Tuning a nanobody against Lactobacillus ClpP

The target is ClpP from Lactobacillus, the protein-cleaving subunit of the Clp protease, or possibly one domain of it. The site is a mostly helical patch, flanked by loops, where tyrosines and aliphatic side chains sit beside acidic ones.

Target sequence: MVTIPMNGEVIPSDYADVYDYLGYESINPKAVKQALNEANGSDVELEINSPGGYVDAGSEIYTALKEYPGKVTAKITGQACSAASWIALAADRVEMSPTAQMMIHSCLL

Starting nanobody: DVQLQASGGGSVQAGGSLRLSCVASQNLSIFIPLGWYRQVPGSQRERVALIFEDLAFYAGSVEGRFTISRDNAKNSIYLQMNNLKPEDSAVYYCRAMDRYDYWGQGTQVTVSS

Co-folded model of the target and the binder:
């Protein structure tokens, strides 16, 4: 099973170098697609703590996860709001702690 | 929706200068990365400059010649282009991402020798 960390803002791939320079954690479609490609159909676990971000980047990630042939489990370790909630919902299963559930519920309301 | 209006393009001799402007239809937060991209026919759009939280990032081919800036009071970003070269000829697009990806309509820059 391959673990893919998904922390920070959901951003377009071409902003990744700027966020890296500033020391900001981020999630981008190119990095997710590369991680899925390297996982090569093995089951993956997404460890999500994200306030969301850019709609088009989130949609691209959602599509990539839906097209992935292996089993996808989303583990919400903090929050999954906005575009990040879409990423979590692309998974076959969603797991979260009681604290994470409260944050997701608040975002969804 | 954010609407972006780009202007300032034109024809100029090599070594000349142009200043591109992009006006947004609404306030742009400093926490929204703003940028200028360019495209030559048959090629992909390339990032020329980007401004985010008072930091500017440039493509290597334009560093030292181009300056990106923003004026929050006017909802505008600018690209000052100095010492222009024929290889800078392209359609220049401004870009803003405020949850959605917004592009200006483009402005043509043509640099003749």
């Amino acid at each position: 099973m391959v673990t893919i960390p998904m922390n920070g803002e959901v951003i377009p791939s071409d902003y990744a170098d700027v966020y890296d320079y500033l020391g900001y954690e981020s999630i981008n479609p190119k990095a997710v697609k590369q991680a899925l490609n390297e996982a090569n159909g093995s089951d993956v676990e997404l460890e999500i703590n994200s306030p969301g971000g850019y709609v088009d980047a989130g949609s691209e990630i959602y599509t990539a996860l839906k097209e992935y042939p292996g089993k996808v489990t989303a583990k919400i370790t903090g929050q999954a709001c906005s575009a990040a909630s879409w990423i979590a919902l692309a998974a076959d299963r969603v797991e979260m702690s009681p604290t994470a559930q409260m944050m997701i519920h608040s975002c969804l309301l | 929706d954010v609407q972006l209006q780009a202007s300032g393009g034109g024809s100029v001799q090599a070594g000349g200068s142009l200043r591109l402007s992009c006006v947004a239809s609404q306030n742009l937060s400093i926490f929204i990365p703003l940028g200028w991209y360019r495209q030559v026919p048959g090629s992909q759009r390339e990032r020329v400059a980007l401004i985010f939280e008072d930091l500017a990032f440039y493509a290597g081919s334009v560093e030292g010649r181009f300056t990106i800036s923003r004026d929050n009071a006017k909802n505008s970003i600018y690209l000052q282009m100095n010492n222009l070269k024929p290889e800078d000829s392209a359609v220049y697009y401004c870009r803003a991402m405020d949850r959605y990806d917004y592009w200006g309509q483009g402005t043509q820059v043509t640099v003749s020798s």

Residues are numbered sequentially along each chain, with no antibody scheme. All structures and binding outcomes here are computed, and none is measured in the lab.

At the start, the binder's CDR2 covers target V18, Y21 and L22, while its CDR3 reaches target Y54 and V55. Binder Y37, R47 and R95 engage target D14, and R47 also pairs with target D17. Each variant is made from the parent sequence, the best design so far, and compared with it.

1. P33F replaces a CDR1 proline that rests on target Y15. With it in place, the binder is predicted to underperform the parent sequence. No reliable pose emerges, so contacts cannot explain the loss. This parent may not accommodate the larger ring.

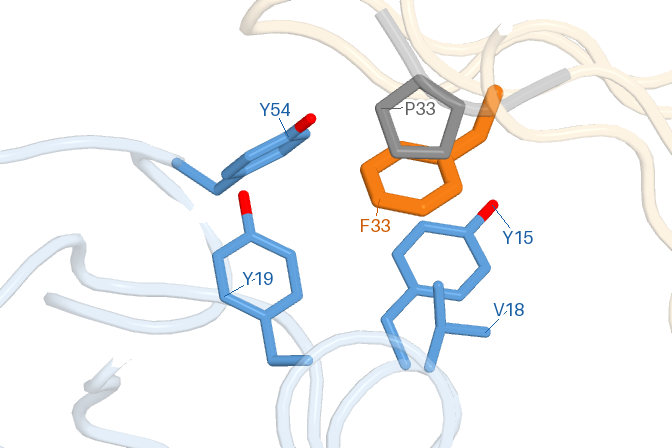
P33F near target Y15, V18, Y19 and Y54, with the old side chain gray, the new one orange and target residues blue. Here and below, any dashes link polar atoms that lie close in one sampled model; the text counts only contacts that most of the models share.

2. I32E changes a CDR1 residue with no consistent target contact. Owing to this change, the modelled complex strengthens, and the variant becomes the parent sequence. E32 hydrogen-bonds to target Y54 through its backbone, while binder L50 loses target V18 and binder F52 loses target Y24. A backbone bond suggests the benefit lies in loop placement more than charge.

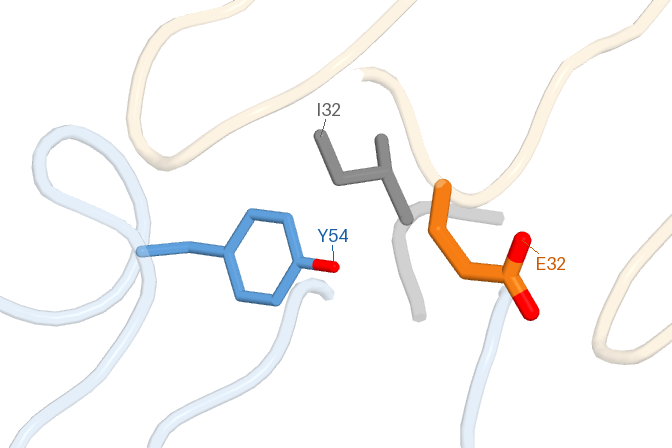
I32E beside target Y54.

3. D98K reverses a charge in CDR3, at a position with no lasting hold on the target. The predicted verdict is neutral for binding, so the parent stays. K98 finds no partner either, which probably explains the indifference, though binder F52 regains target Y24.

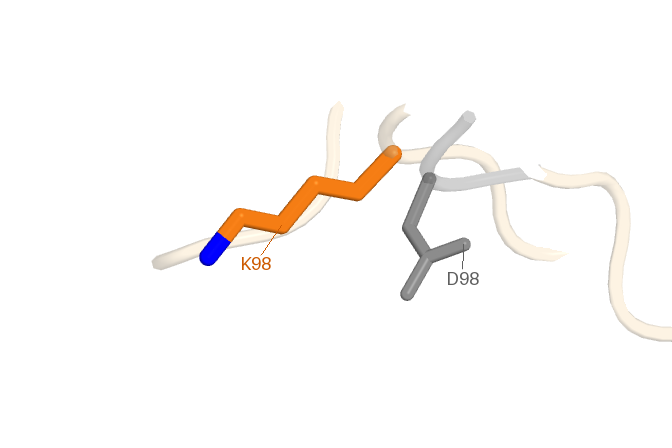
D98K, with no target residue close enough to draw.

4. R99Y swaps a CDR3 residue whose backbone hydrogen-bonds to that of target V55. According to the prediction, the binder holds the target no better or worse, and the change is set aside. Y99 keeps the bond and leans on target G53, and binder F52 again reaches target Y24. The main chain seems to do the work at 99.

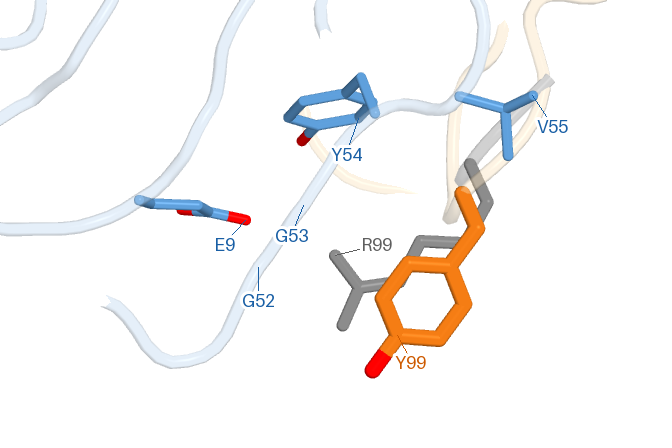
R99Y with target E9, G53, Y54 and V55.

5. F57Y adds a hydroxyl to the CDR2 ring lying against target V18 and Y21. With it, the modelled binder falls behind the parent sequence. Y57 touches the same residues and binder F52 regains target Y24, so the contacts do not explain the drop. Perhaps the hydroxyl is costly to bury on this greasy surface.

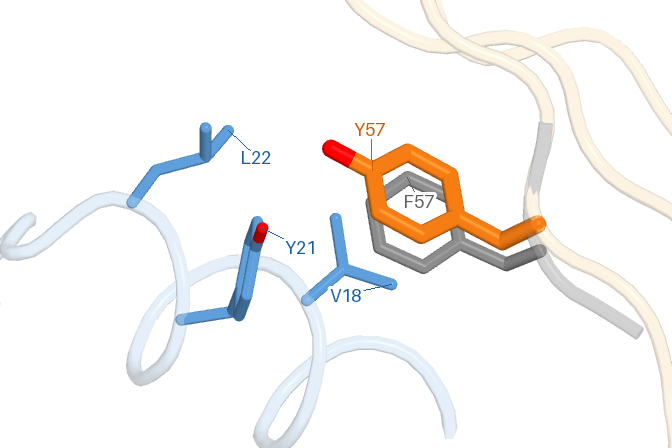
F57Y with target V18, Y21 and L22.

6. P33L+L55I+F57L alters the binder's proline, now against target Y15 and Y54, a leucine that grazes target L22, and the ring on target V18 and Y21. The predicted complex weakens sharply. There is no dependable pose, and although losing the ring is a plausible cause, no single change can be blamed.

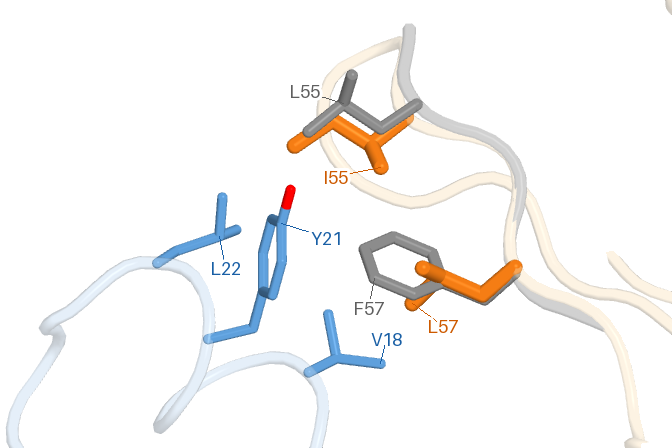
F57L and L55I laid onto the parent's pose, near target V18, Y21 and L22.

7. M97S+D98K+R99Y combines two earlier CDR3 changes with replacement of a methionine that sits against target P12, Y15 and Y54. The computed verdict is stabilizing, and all three enter the parent sequence. S97 hydrogen-bonds to target Y15 and still touches Y54, while Y99 keeps the backbone bond. Binder R95 now bonds to and rests on target Y15, binder F52 regains target Y24, and binder D101 no longer crowds the like charge of target D56. The small serine may let the loop settle closer. It is the likeliest contributor, since the other changes were each neutral, but it is never tested alone.

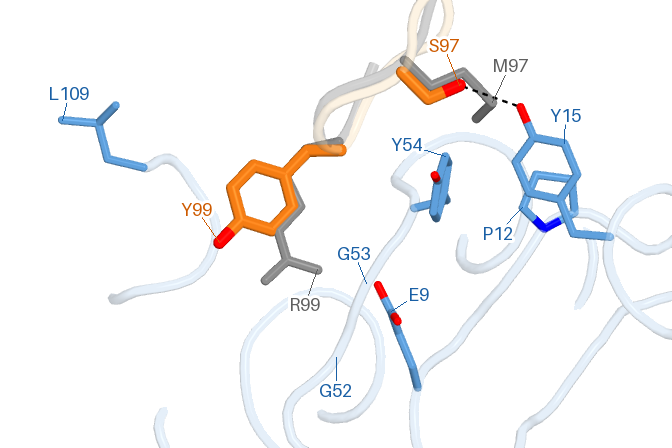
R99Y and M97S with target P12, Y15, G53 and Y54.

8. Y99V+Y100I replaces the CDR3 tyrosines that meet target V55, the first by its backbone and the second by packing. The prediction has the binder holding on about as well, and the parent is retained. Both interactions survive, suggesting that neither position needs an aromatic ring.

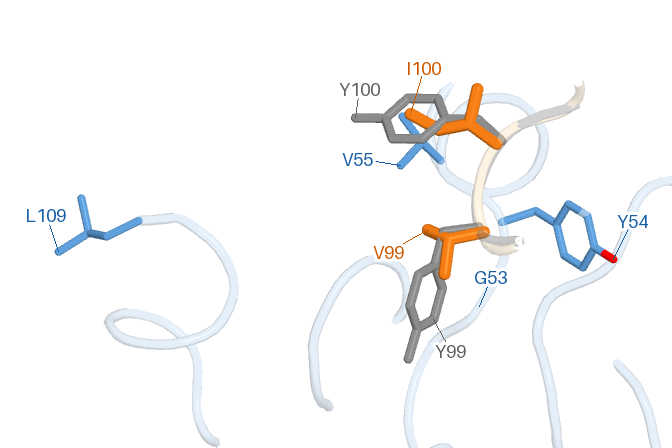
Y99V+Y100I with target G53, Y54 and V55.

9. E53R+F57L+D101N changes a CDR2 glutamate bonded to target Y24, the ring on target V18 and Y21, and a CDR3 aspartate that skims target P12, Y15 and Y54. With these in place, the binder is predicted to trail its parent badly. R53 keeps the Y24 bond and N101 touches target Y54, but L57 loses target Y21, which binder L55 picks up. Thinner coverage by position 57 may be responsible, though it is not isolated.

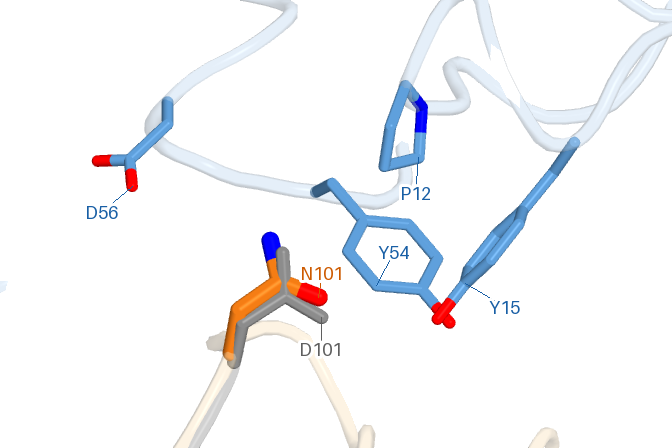
D101N with target P12, Y15, Y54 and D56.

10. L50Y+Y100E+D101L alters a CDR2 leucine, at this stage touching target Y15 and V18, along with the tyrosine on target V55 and the loosely engaged aspartate. The modelled complex weakens greatly. Y50 gains a hydrogen bond to target D17 but leaves Y15, and E100 gives up target V55. L101 meets target Y54, and binder L55 meets Y21. The new contacts apparently cannot repay the lost hydrophobic packing.

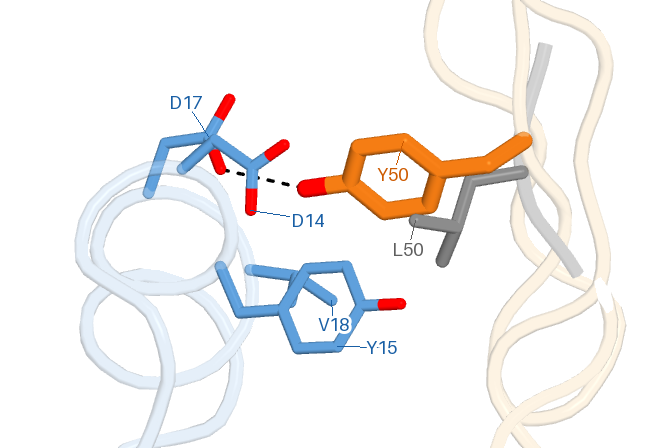
L50Y with target D14, Y15, D17 and V18.

11. L50Q+F52G+Y100R replaces that leucine, that tyrosine, and the CDR2 ring spanning target V18, Y19, L22 and Y24. The predicted verdict is strongly destabilizing. No trustworthy pose is found. Stripping so much nonpolar surface at once is a likely reason, with each change's share unknown.

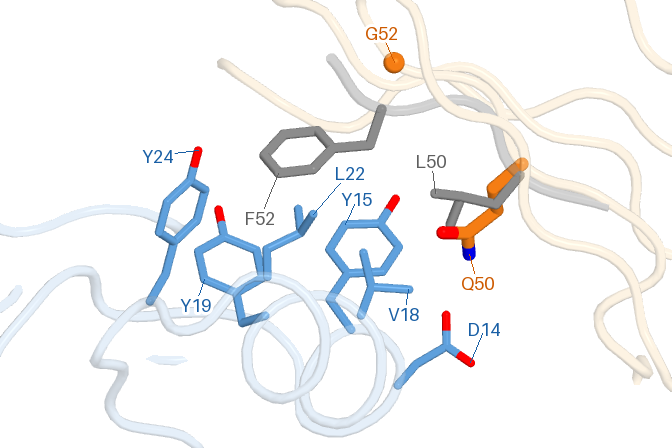
F52G and L50Q laid onto the parent's pose, near target Y15, V18, L22 and Y24.

12. F52Y+E53L changes the same ring and the neighboring glutamate bonded to target Y24. According to the prediction, the binder gets worse at holding the target. Y52 keeps only target V18 and L22, and L53, whose side chain cannot hydrogen-bond, just brushes L22 and Y24. Binder R95 loses its bond to target Y15, and binder D101 again nears target D56, so the cost may be spread across the interface.

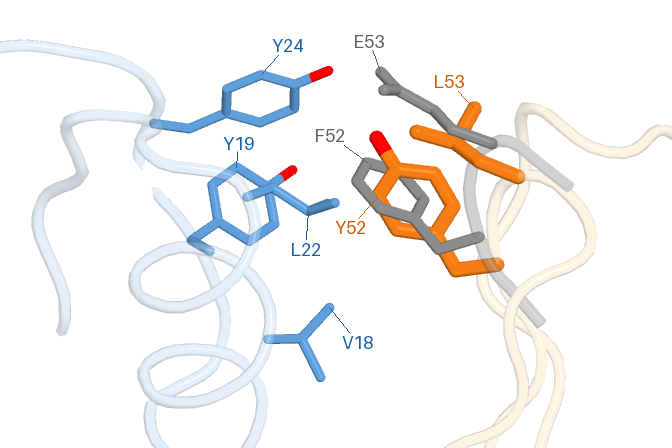
F52Y+E53L with target V18, Y19, L22 and Y24.

13. F57L+R95F replaces the ring on target V18 and Y21 and the CDR3 arginine that salt-bridges target D14 and bonds to Y15. The binder is predicted to fall far short of its parent, and no convincing pose remains. Phenylalanine cannot form the salt bridge, but F57L also appears in other steep losses, so either could matter.

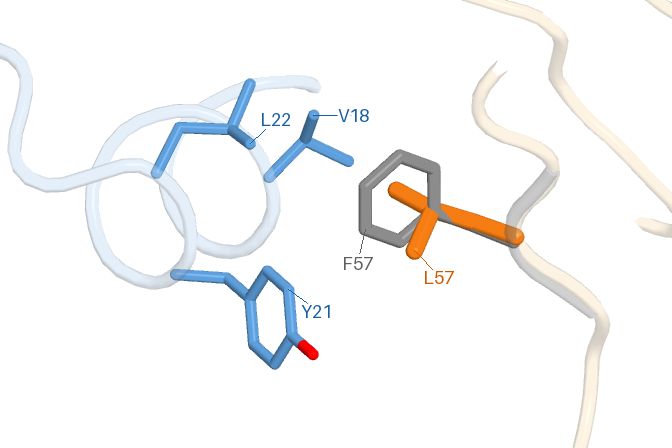
F57L laid onto the parent's pose, near target V18, Y21 and L22.

14. I30L changes a CDR1 residue with no regular target contact. The modelled complex holds together as before, and the parent stands. L30 also stays clear of the target, so a neutral result is unsurprising.

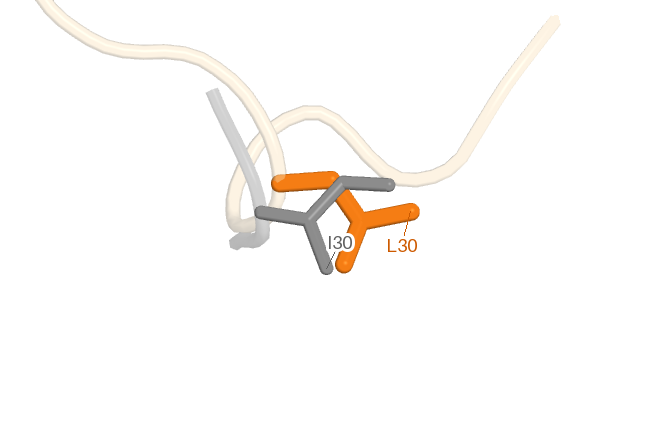
I30L, with no target residue near enough to show.

15. F52H+S97E+K98D alters the ring spanning target V18 to Y24, the serine bonded to target Y15, and the unengaged lysine. The computed verdict is severely destabilizing. Without a credible pose the cause is uncertain, but added negative charge could be unwelcome at an already acidic site.

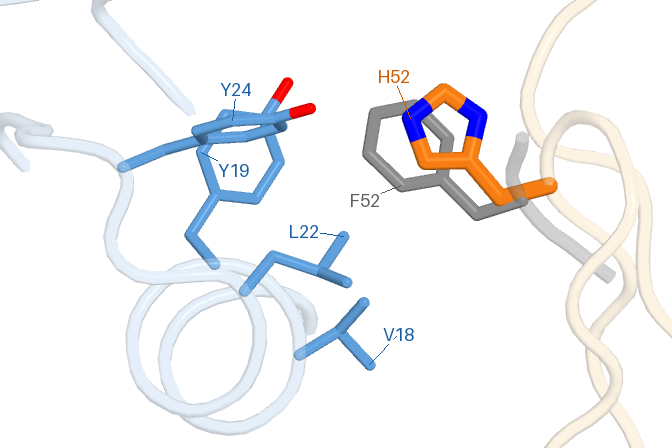
F52H laid onto the parent's pose, near target V18, Y19, L22 and Y24.

16. L50T shortens the binder's leucine against target Y15 and V18. The prediction makes the binder much worse at holding the target. T50 loses Y15 and only grazes V18. This lone change suggests that position 50 needs the reach and nonpolar bulk of leucine.

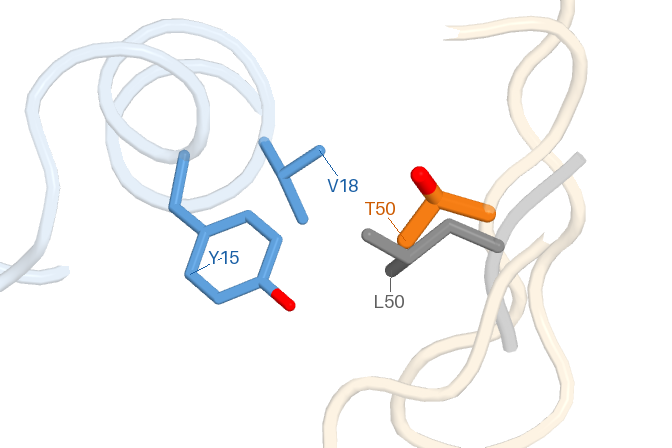
L50T with target Y15 and V18.

17. P33F+D101V replaces the proline on target Y15 and the aspartate skimming target P12, Y15 and Y54. With both in place, the binder is predicted to outbind the parent sequence, and both are kept. F33 spreads over target Y15, V18 and Y19, taking Y19 from binder F52. V101 rests on target Y54, and binder E32 and S97 hydrogen-bond to it, though E32 lies near the like charge of target E9. Fuller packing probably helps. P33F alone hurt the starting design, so its fit seems to depend on V101, the intervening changes, or both.

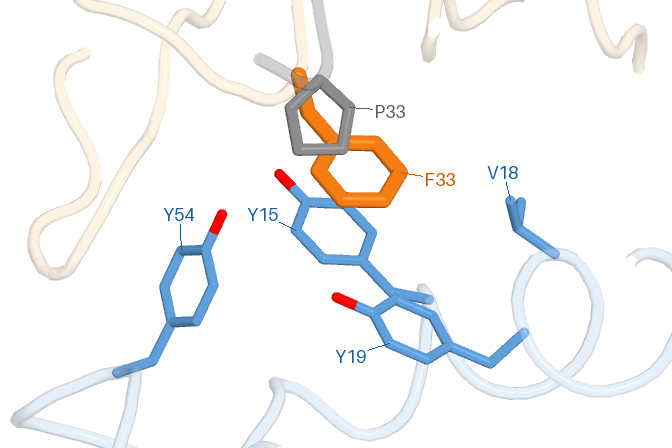
P33F with target Y15, V18, Y19 and Y54.

18. F52H puts a more polar ring where binder F52 now touches target V18, L22 and Y24. The predicted complex is about as stable as before, and the parent is kept. H52 only brushes L22, and binder E53 loses its bond to target Y24. The contacts do not explain this tolerance, though F33 may now carry enough of the packing.

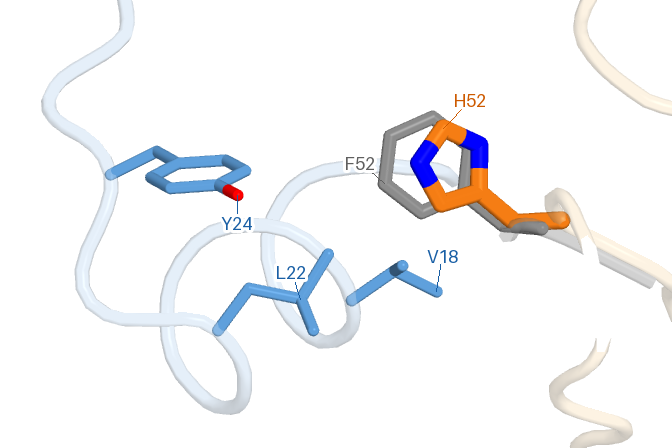
F52H with target V18, L22 and Y24.

The best design is variant 17, which carries I32E+P33F+M97S+D98K+R99Y+D101V. It is predicted to bind far better than the start, with moderate confidence in the modelled interface.

Final sequence: DVQLQASGGGSVQAGGSLRLSCVASQNLSIFEFLGWYRQVPGSQRERVALIFEDLAFYAGSVEGRFTISRDNAKNSIYLQMNNLKPEDSAVYYCRASKYYVYWGQGTQVTVSS

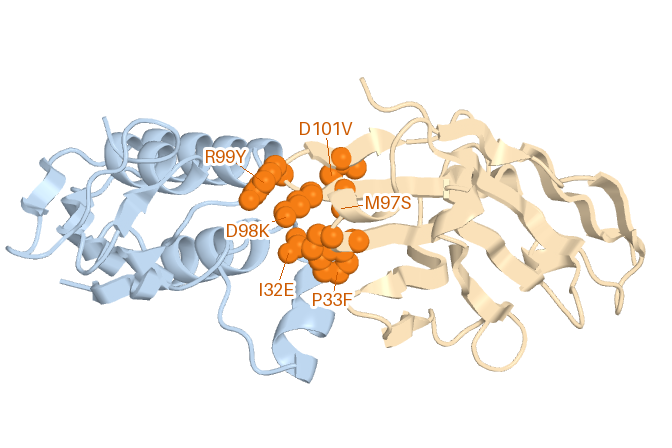
The final complex, with the target pale blue, the binder pale orange and side chains that differ from the start as orange spheres.

The predictions favor a binder that covers target Y15, V18 and Y21 with nonpolar side chains: leucine at 50, phenylalanine at 57 and, in the later background with valine at 101, phenylalanine at 33. With F33 present, binder position 52 is more forgiving. Around that core, they favor glutamate at 32 and a small hydrogen-bonding residue at 97, near target Y54 and Y15. Binder position 99 supplies a backbone bond to target V55 and accepts varied side chains, while 100 does well with a hydrophobic one.

The best design also keeps binder Y37, R47 and R95 against target D14 and D17, although none is tested alone. The predictions argue against a short polar residue at binder position 50 or a hydroxyl on the ring at 57. Less certainly, because these changes came in groups, they discourage leucine at 57, removing R95, and acids at 97 or 100.